# Mutations in a nanobody against 40S ribosomal protein S24

The target was eumetazoan 40S ribosomal protein S24: MADGTATIRTRKFLTNRLLQRKQMVVDVLHPGRPNVSKAEIREKLAKVYKTTADVIFCFGFKTAYGGGRSTGFALIYDSLDFAKKFETKVSLNQTWSL

Starting nanobody, numbered sequentially along the chain: QVQLQESGGGLVQAGGSLRLSCAASGSISSFRFLGWYRQAPGKEREFVAAIILGRITLYADSVKGRFTISRDNAKNTVYLQMNSLKPEDTAVYYCAVERESDPDFQYWGQGTQVTVSS

Predicted structure:
């Protein structure tokens, strides 16, 4: 089976200005491929949002029944410094609803 | 290798509560994703709740306000407190984790049955 190009769509997009990050559901269309690595997804998101992969965090990707489509979650911080500051915000109740 | 074992499922009447547990064979403090999924008969497995990067809780809209995810690092256990249960919550519930060191691989438990009668 030939390797297909994976394409990315985002939905349920939210800009969280208090945490200086963007939060989204990410759909990956990858016909002809069993899955797409999180490294590739991060690089594709970096191009779309004009940033670098080191501020992009991807989680919980699950391939749909029948294959060729996956859905997961991503966080994109405004900078690596902001991502590290997130680690120290003790008082923050961080609930994200889909 | 990570082994996960869910427990706490059972039969409960609508409006009732259950607490699911997911015991891990390794330290859960090193996991970047700790989540619960569920699968009803004839349906695709669907997302329920997760803890991301140890701090961020994420809920599907259908369970927000009724379910609470938590963890106890000393017991290497993830919990799902399920309140105000509805028949639509009937499913096999699975826990899943992703390690920081191998983020493209998910580890899954065998599942625990939750049945909510009307």
């Amino acid at each position: 089976m030939a390797d297909g190009t994976a394409t990315i769509r985002t939905r349920k997009f939210l800009t969280n200005r208090l945490l200086q990050r963007k939060q989204m559901v990410v759909d990956v269309l990858h016909p002809g491929r069993p899955n797409v690595s999180k490294a590739e997804i991060r690089e594709k998101l970096a191009k779309v949002y004009k940033t670098t992969a080191d501020v992009i965090f991807c989680f919980g990707f699950k391939t749909a029944y029948g294959g060729g489509r996956s859905t997961g979650f991503a966080l994109i911080y405004d900078s690596l410094d902001f991502a590290k500051k997130f680690e120290t915000k003790v008082s923050l109740n961080q609930t994200w609803s889909l | 290798q990570v082994q996960l074992q869910e427990s706490g499922g059972g039969l409960v009447q609508a409006g009732g509560s259950l607490r699911l547990s997911c015991a891990a064979s390794g330290s859960i403090s090193s996991f970047r994703f700790l989540g619960w999924y569920r699968q009803a008969p004839g349906k695709e497995r669907e997302f329920v709740a997760a803890i991301i990067l140890g701090r961020i809780t994420l809920y599907a809209d259908s369970v927000k306000g009724r379910f609470t995810i938590s963890r106890d690092n000393a017991k290497n256990t993830v919990y799902l407190q399920m309140n105000s249960l509805k028949p639509e919550d009937t499913a096999v519930y699975y826990c899943a984790v992703e390690r920081e060191s191998d983020p493209d691989f998910q580890y899954w438990g065998q599942g625990t049955q939750v049945t909510v009668s009307s």

All structures and outcomes here were computed predictions of the binding interface, not measurements.

1. Predicted affinity for the nanobody's leucine 58 to asparagine mutant went down sharply. Leu58, in CDR2, had rested against the target's Phe73, Trp96 and Leu98, and the mutant could not be placed reliably. A polar amide probably suited this hydrophobic patch poorly.

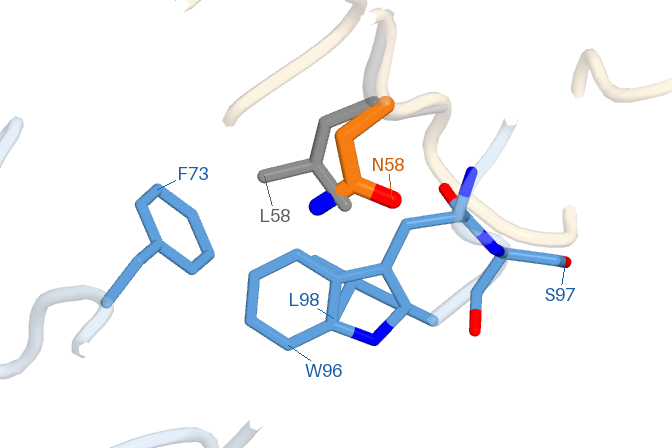
Leucine 58 (gray) to asparagine (orange), overlaid on the earlier pose, with target Phe73, Trp96, Ser97 and Leu98 (blue). Here and below, any dashes link polar atoms that lie close in one sampled model; some don't hold up in repeat predictions, and the text doesn't count them.

2. After mutation of phenylalanine 33 to valine and leucine 58 to tyrosine, expected affinity decreased greatly, and no clear binding mode emerged. In CDR1, Phe33 had covered target Phe59, Gly60 and Phe73. Valine may have been too small there, or tyrosine too bulky for leucine's place.

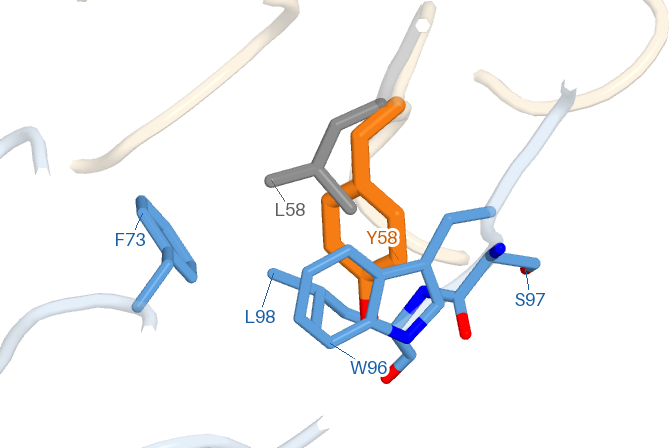
Leucine 58 to tyrosine, overlaid beside target Phe73, Trp96 and Leu98.

3. Modelled binding strength for the glutamate 98 to leucine mutant was far lower than for the starting design. Glu98, in CDR3, had formed a salt bridge with target Lys38 and a hydrogen bond to the target's Gly60 backbone. Leucine's side chain could make neither, which likely explained the mutant's uncertain placement.

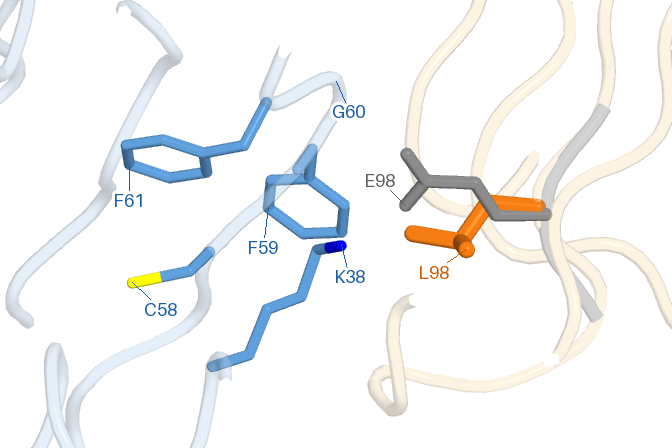
Glutamate 98 to leucine, overlaid beside target Lys38, Gly60 and Phe61.

4. With leucine 58 to valine and glutamate 98 to leucine, the predicted complex seemed much more loosely bound and lacked a dependable geometry. Losing the charge pair with target Lys38 was probably damaging enough, so the result said little about valine beside target Trp96.

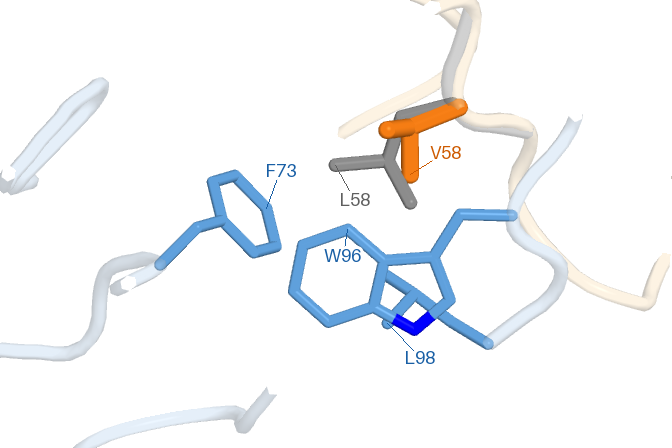
Leucine 58 to valine, overlaid beside target Phe73, Trp96 and Leu98.

5. Predicted affinity for the isoleucine 52 to threonine mutant fell steeply. Ile52, in CDR2, had lain against target Phe59. The new contacts could not be determined, but a smaller, more polar side chain was presumably a poor partner for that ring.

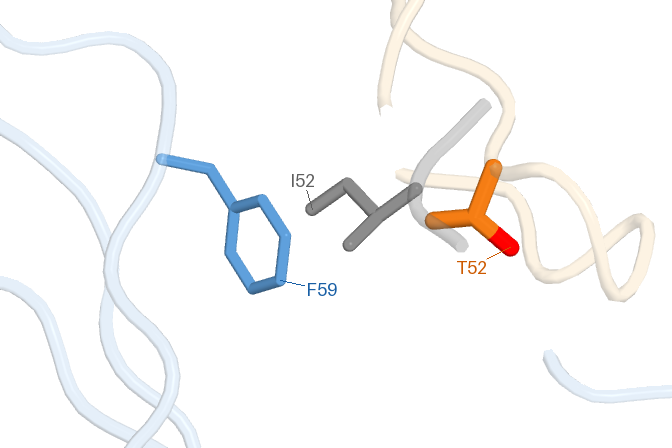
Isoleucine 52 to threonine, overlaid beside target Phe59.

6. When isoleucine 52 to threonine was paired with leucine 58 to valine, expected affinity decreased greatly, leaving no reliable model. Both mutations trimmed hydrophobic side chains facing the target's aromatic rings, although the threonine had already caused a large loss alone.

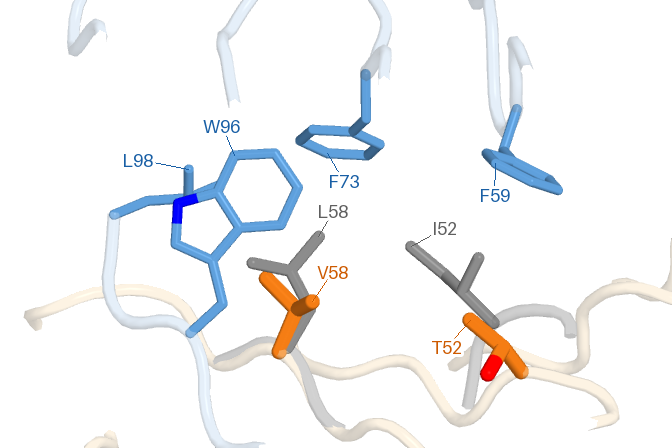
Isoleucine 52 to threonine and leucine 58 to valine, overlaid beside target Phe59, Phe73 and Trp96.

7. Computed binding strength for the leucine 34 to glutamate mutant was higher than for the starting design, making it the best design so far. Neither side chain at this CDR1 position touched the target consistently. Elsewhere, binder Asp104 gained packing against target Lys38, so the effect may have been indirect, but the contacts offered no clear explanation.

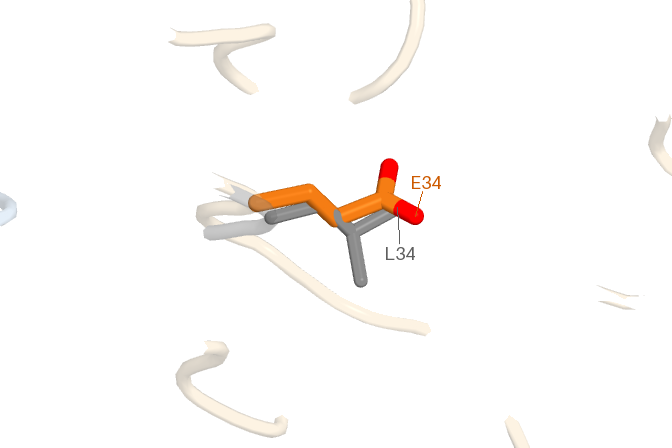
Leucine 34 to glutamate, with no target residue near enough to show.

8. With proline 103 to leucine and aspartate 104 to glutamate, the modelled complex seemed far looser than the best design so far, and its arrangement was uncertain. Both original CDR3 residues had hydrogen-bonded with target Lys38, Pro103 through its own backbone. Losing proline's rigidity or lengthening the acid may have misaligned those bonds.

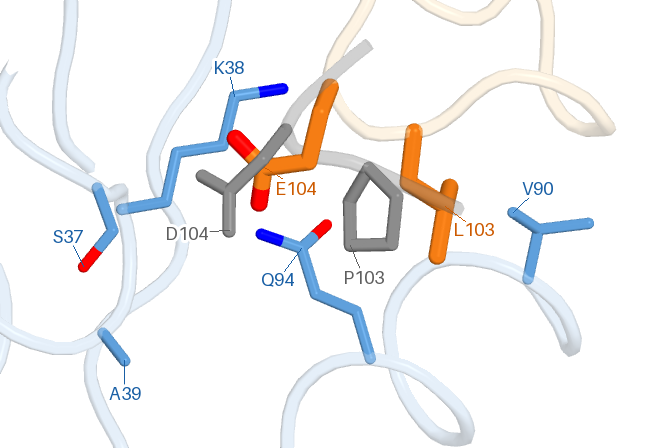
Proline 103 to leucine and aspartate 104 to glutamate, with target Ser37, Lys38 and Ala39.

9. Predicted affinity for the arginine 32 to tyrosine mutant stayed about the same, and the mutation was not kept. In CDR1, tyrosine preserved arginine's contact with target Phe59 and also reached target Phe57, while binder Asp104 lost its packing against target Lys38. The extra aromatic contact apparently brought no net benefit.

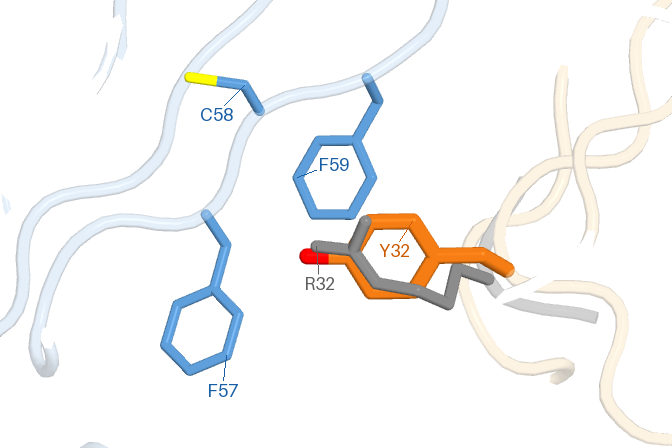
Arginine 32 to tyrosine, with target Phe57, Cys58 and Phe59.

10. On mutation of leucine 53 to valine, expected affinity decreased sharply. This CDR2 residue still touched target Phe59, while binder Ile56 exchanged contact with target Gln94 for target Arg21. The shorter, beta-branched valine may have shifted the loop, though these modest changes did not explain so large a loss.

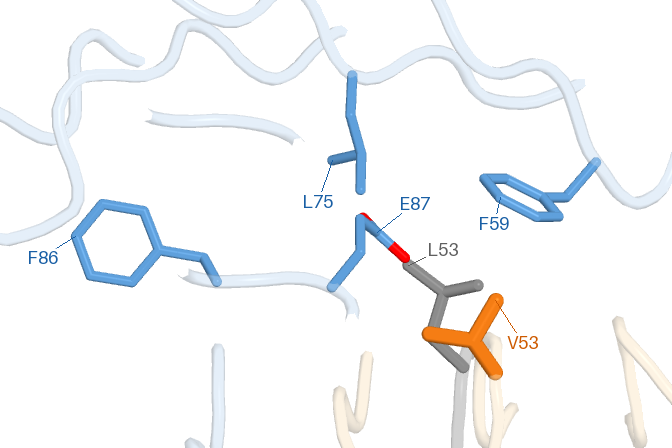
Leucine 53 to valine, with target Phe59, Leu75, Phe86 and Glu87.

11. Modelled binding strength for threonine 57 to methionine plus leucine 58 to valine was higher than for the best design so far, and both were carried forward. Met57, in CDR2, lost threonine's side-chain hydrogen bonds but kept its backbone pairing with target Gln94 and Trp96. Val58 retained leucine's hydrophobic partners, and binder Ile52 and Ile56 gained contacts with target Phe73 and Arg21, respectively. Better packing may have helped, but neither mutation could be credited alone.

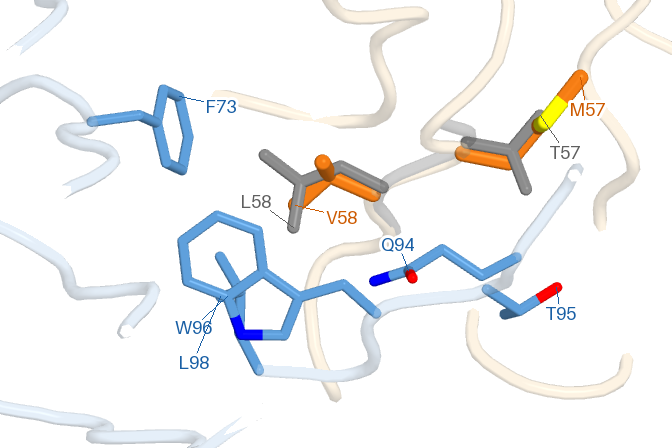
Threonine 57 to methionine and leucine 58 to valine, with target Phe73, Gln94, Thr95 and Trp96.

12. With tyrosine 59 to phenylalanine and glutamine 106 to methionine, the predicted complex seemed more tightly bound and became the best design so far. Binder Phe59 still touched target Thr95 and paired with the backbone of target Trp96 and Leu98, suggesting the hydroxyl was dispensable. In CDR3, Met106 lay against target Gly60, whereas glutamine had hydrogen-bonded to the target's Phe61 backbone. Binder Glu98 took up that bond, while framework Glu44 lost one to target Tyr65. Either mutation could have supplied the gain.

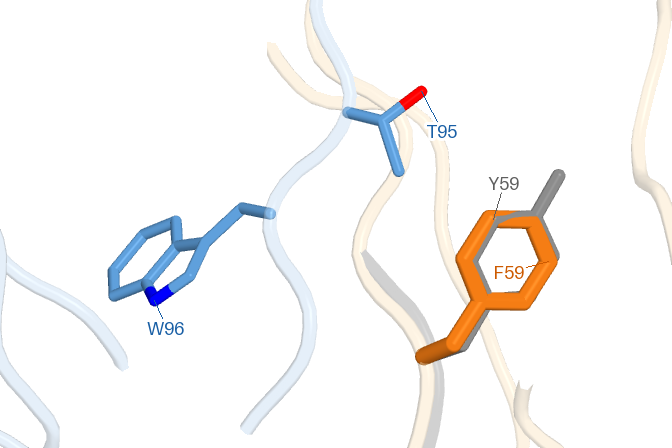
Tyrosine 59 to phenylalanine, with target Thr95 and Trp96.

13. Predicted affinity for the phenylalanine 33 to proline mutant dropped far, and no trustworthy pose was found. Proline removed the aromatic ring that had met target Phe59, Gly60 and Phe73, and may also have distorted CDR1.

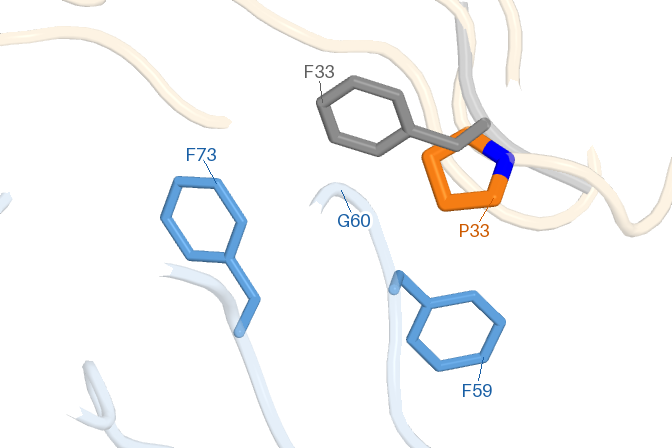
Phenylalanine 33 to proline, overlaid beside target Phe59, Gly60 and Phe73.

14. After phenylalanine 33 to leucine and glutamate 98 to tyrosine, expected affinity decreased greatly and the interface was unresolved. The binder lost both an aromatic partner for target Phe73 and the charge facing target Lys38, and either loss might have sufficed.

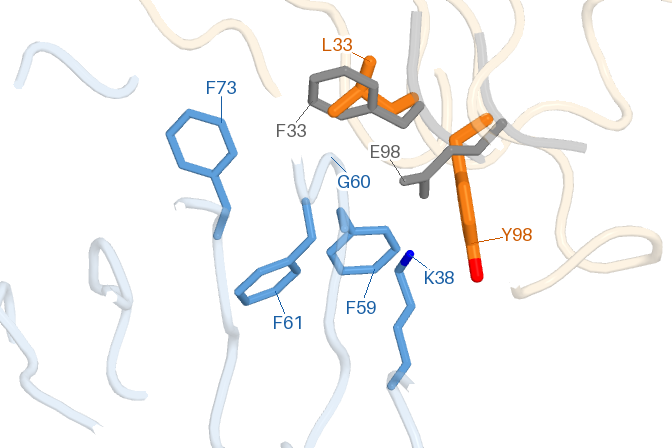
Phenylalanine 33 to leucine and glutamate 98 to tyrosine, overlaid beside target Lys38, Phe59 and Phe73.

15. Computed binding strength for isoleucine 52 to phenylalanine plus aspartate 104 to phenylalanine was far lower than for the best design so far, with no credible placement. Binder Asp104 had touched target Ser37 and hydrogen-bonded to the target's Lys38 backbone, a bond no phenyl ring could replace. The other ring may have crowded target Phe59.

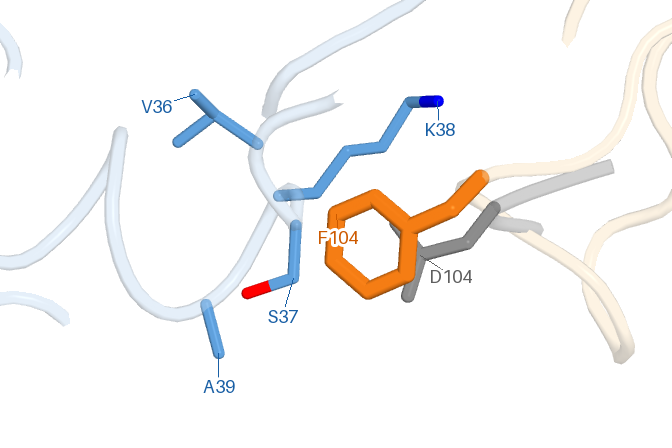
Aspartate 104 to phenylalanine, overlaid beside target Ser37, Lys38 and Ala39.

16. With arginine 32 to aspartate and valine 58 to leucine, the modelled complex seemed about as tightly bound, and neither was kept. Binder Asp32 still touched target Phe59, shedding both arginine's like-charge approach to target Lys38 and its hydrogen bond to the target's Cys58 backbone. These effects may have cancelled. Binder Leu58 met the same partners as valine.

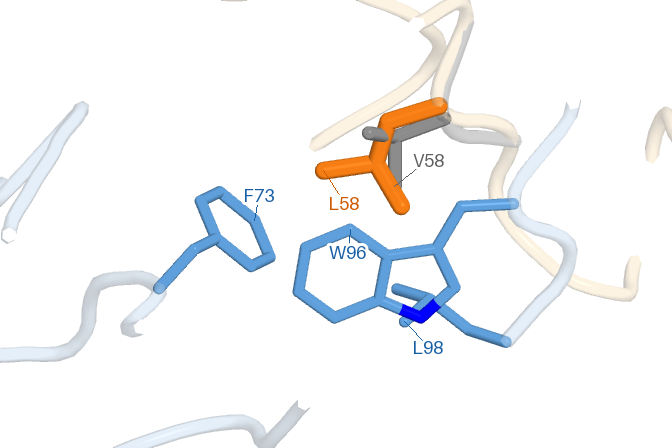
Valine 58 to leucine, with target Phe73, Trp96 and Leu98.

17. Predicted affinity for isoleucine 52 to tyrosine with aspartate 104 to histidine went down steeply, and the new contacts were uncertain. Rings again replaced the aliphatic group beside target Phe59 and the small acid beside target Lys38, suggesting that at least one site tolerated them poorly.

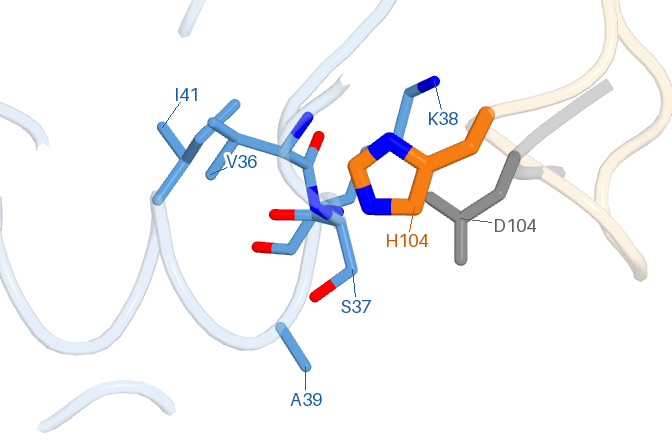
Aspartate 104 to histidine, overlaid beside target Ser37, Lys38 and Ala39.

18. Following arginine 32 to leucine and glutamate 98 to isoleucine, expected affinity decreased greatly, with no well-defined complex. Binder position 32 had tolerated other residues, so the likelier cause was losing glutamate's bonds to target Lys38, Gly60 and Phe61.

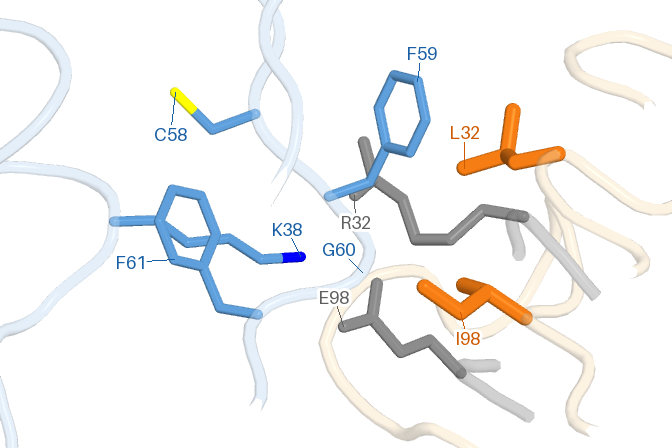
Arginine 32 to leucine and glutamate 98 to isoleucine, overlaid beside target Lys38, Phe59 and Gly60.

The best design overall was mutant 12, predicted to bind far better than the start. It carried leucine 34 to glutamate, threonine 57 to methionine, leucine 58 to valine, tyrosine 59 to phenylalanine and glutamine 106 to methionine.

Final sequence: QVQLQESGGGLVQAGGSLRLSCAASGSISSFRFEGWYRQAPGKEREFVAAIILGRIMVFADSVKGRFTISRDNAKNTVYLQMNSLKPEDTAVYYCAVERESDPDFMYWGQGTQVTVSS

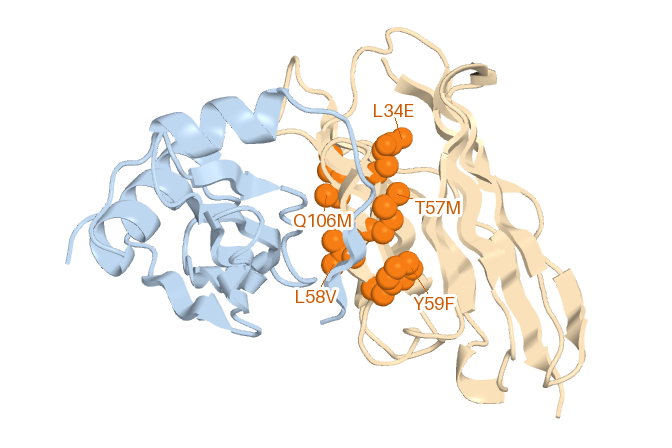
The final complex, with the target pale blue, the binder pale orange and the mutated side chains as orange spheres.

The predictions favored hydrophobic cover for the target's Phe59, Phe73, Trp96 and Leu98. On the binder, that meant phenylalanine at 33, isoleucine at 52, leucine at 53, and valine or leucine at 58. Binder positions 57 and 59 paired with the target through their backbones and did not appear to need hydroxyls. Around target Lys38, the models favored binder Glu98 for its salt bridge and hydrogen bonds, with Pro103 and Asp104 retained, although neither of those two was mutated alone. Binder Glu34 helped without steady contact, Met106 was part of a favorable pair, and position 32 was comparatively tolerant. The predictions argued against small polar residues at binder positions 52 and 58, valine at 53, and removing either the ring at 33 or the acid at 98.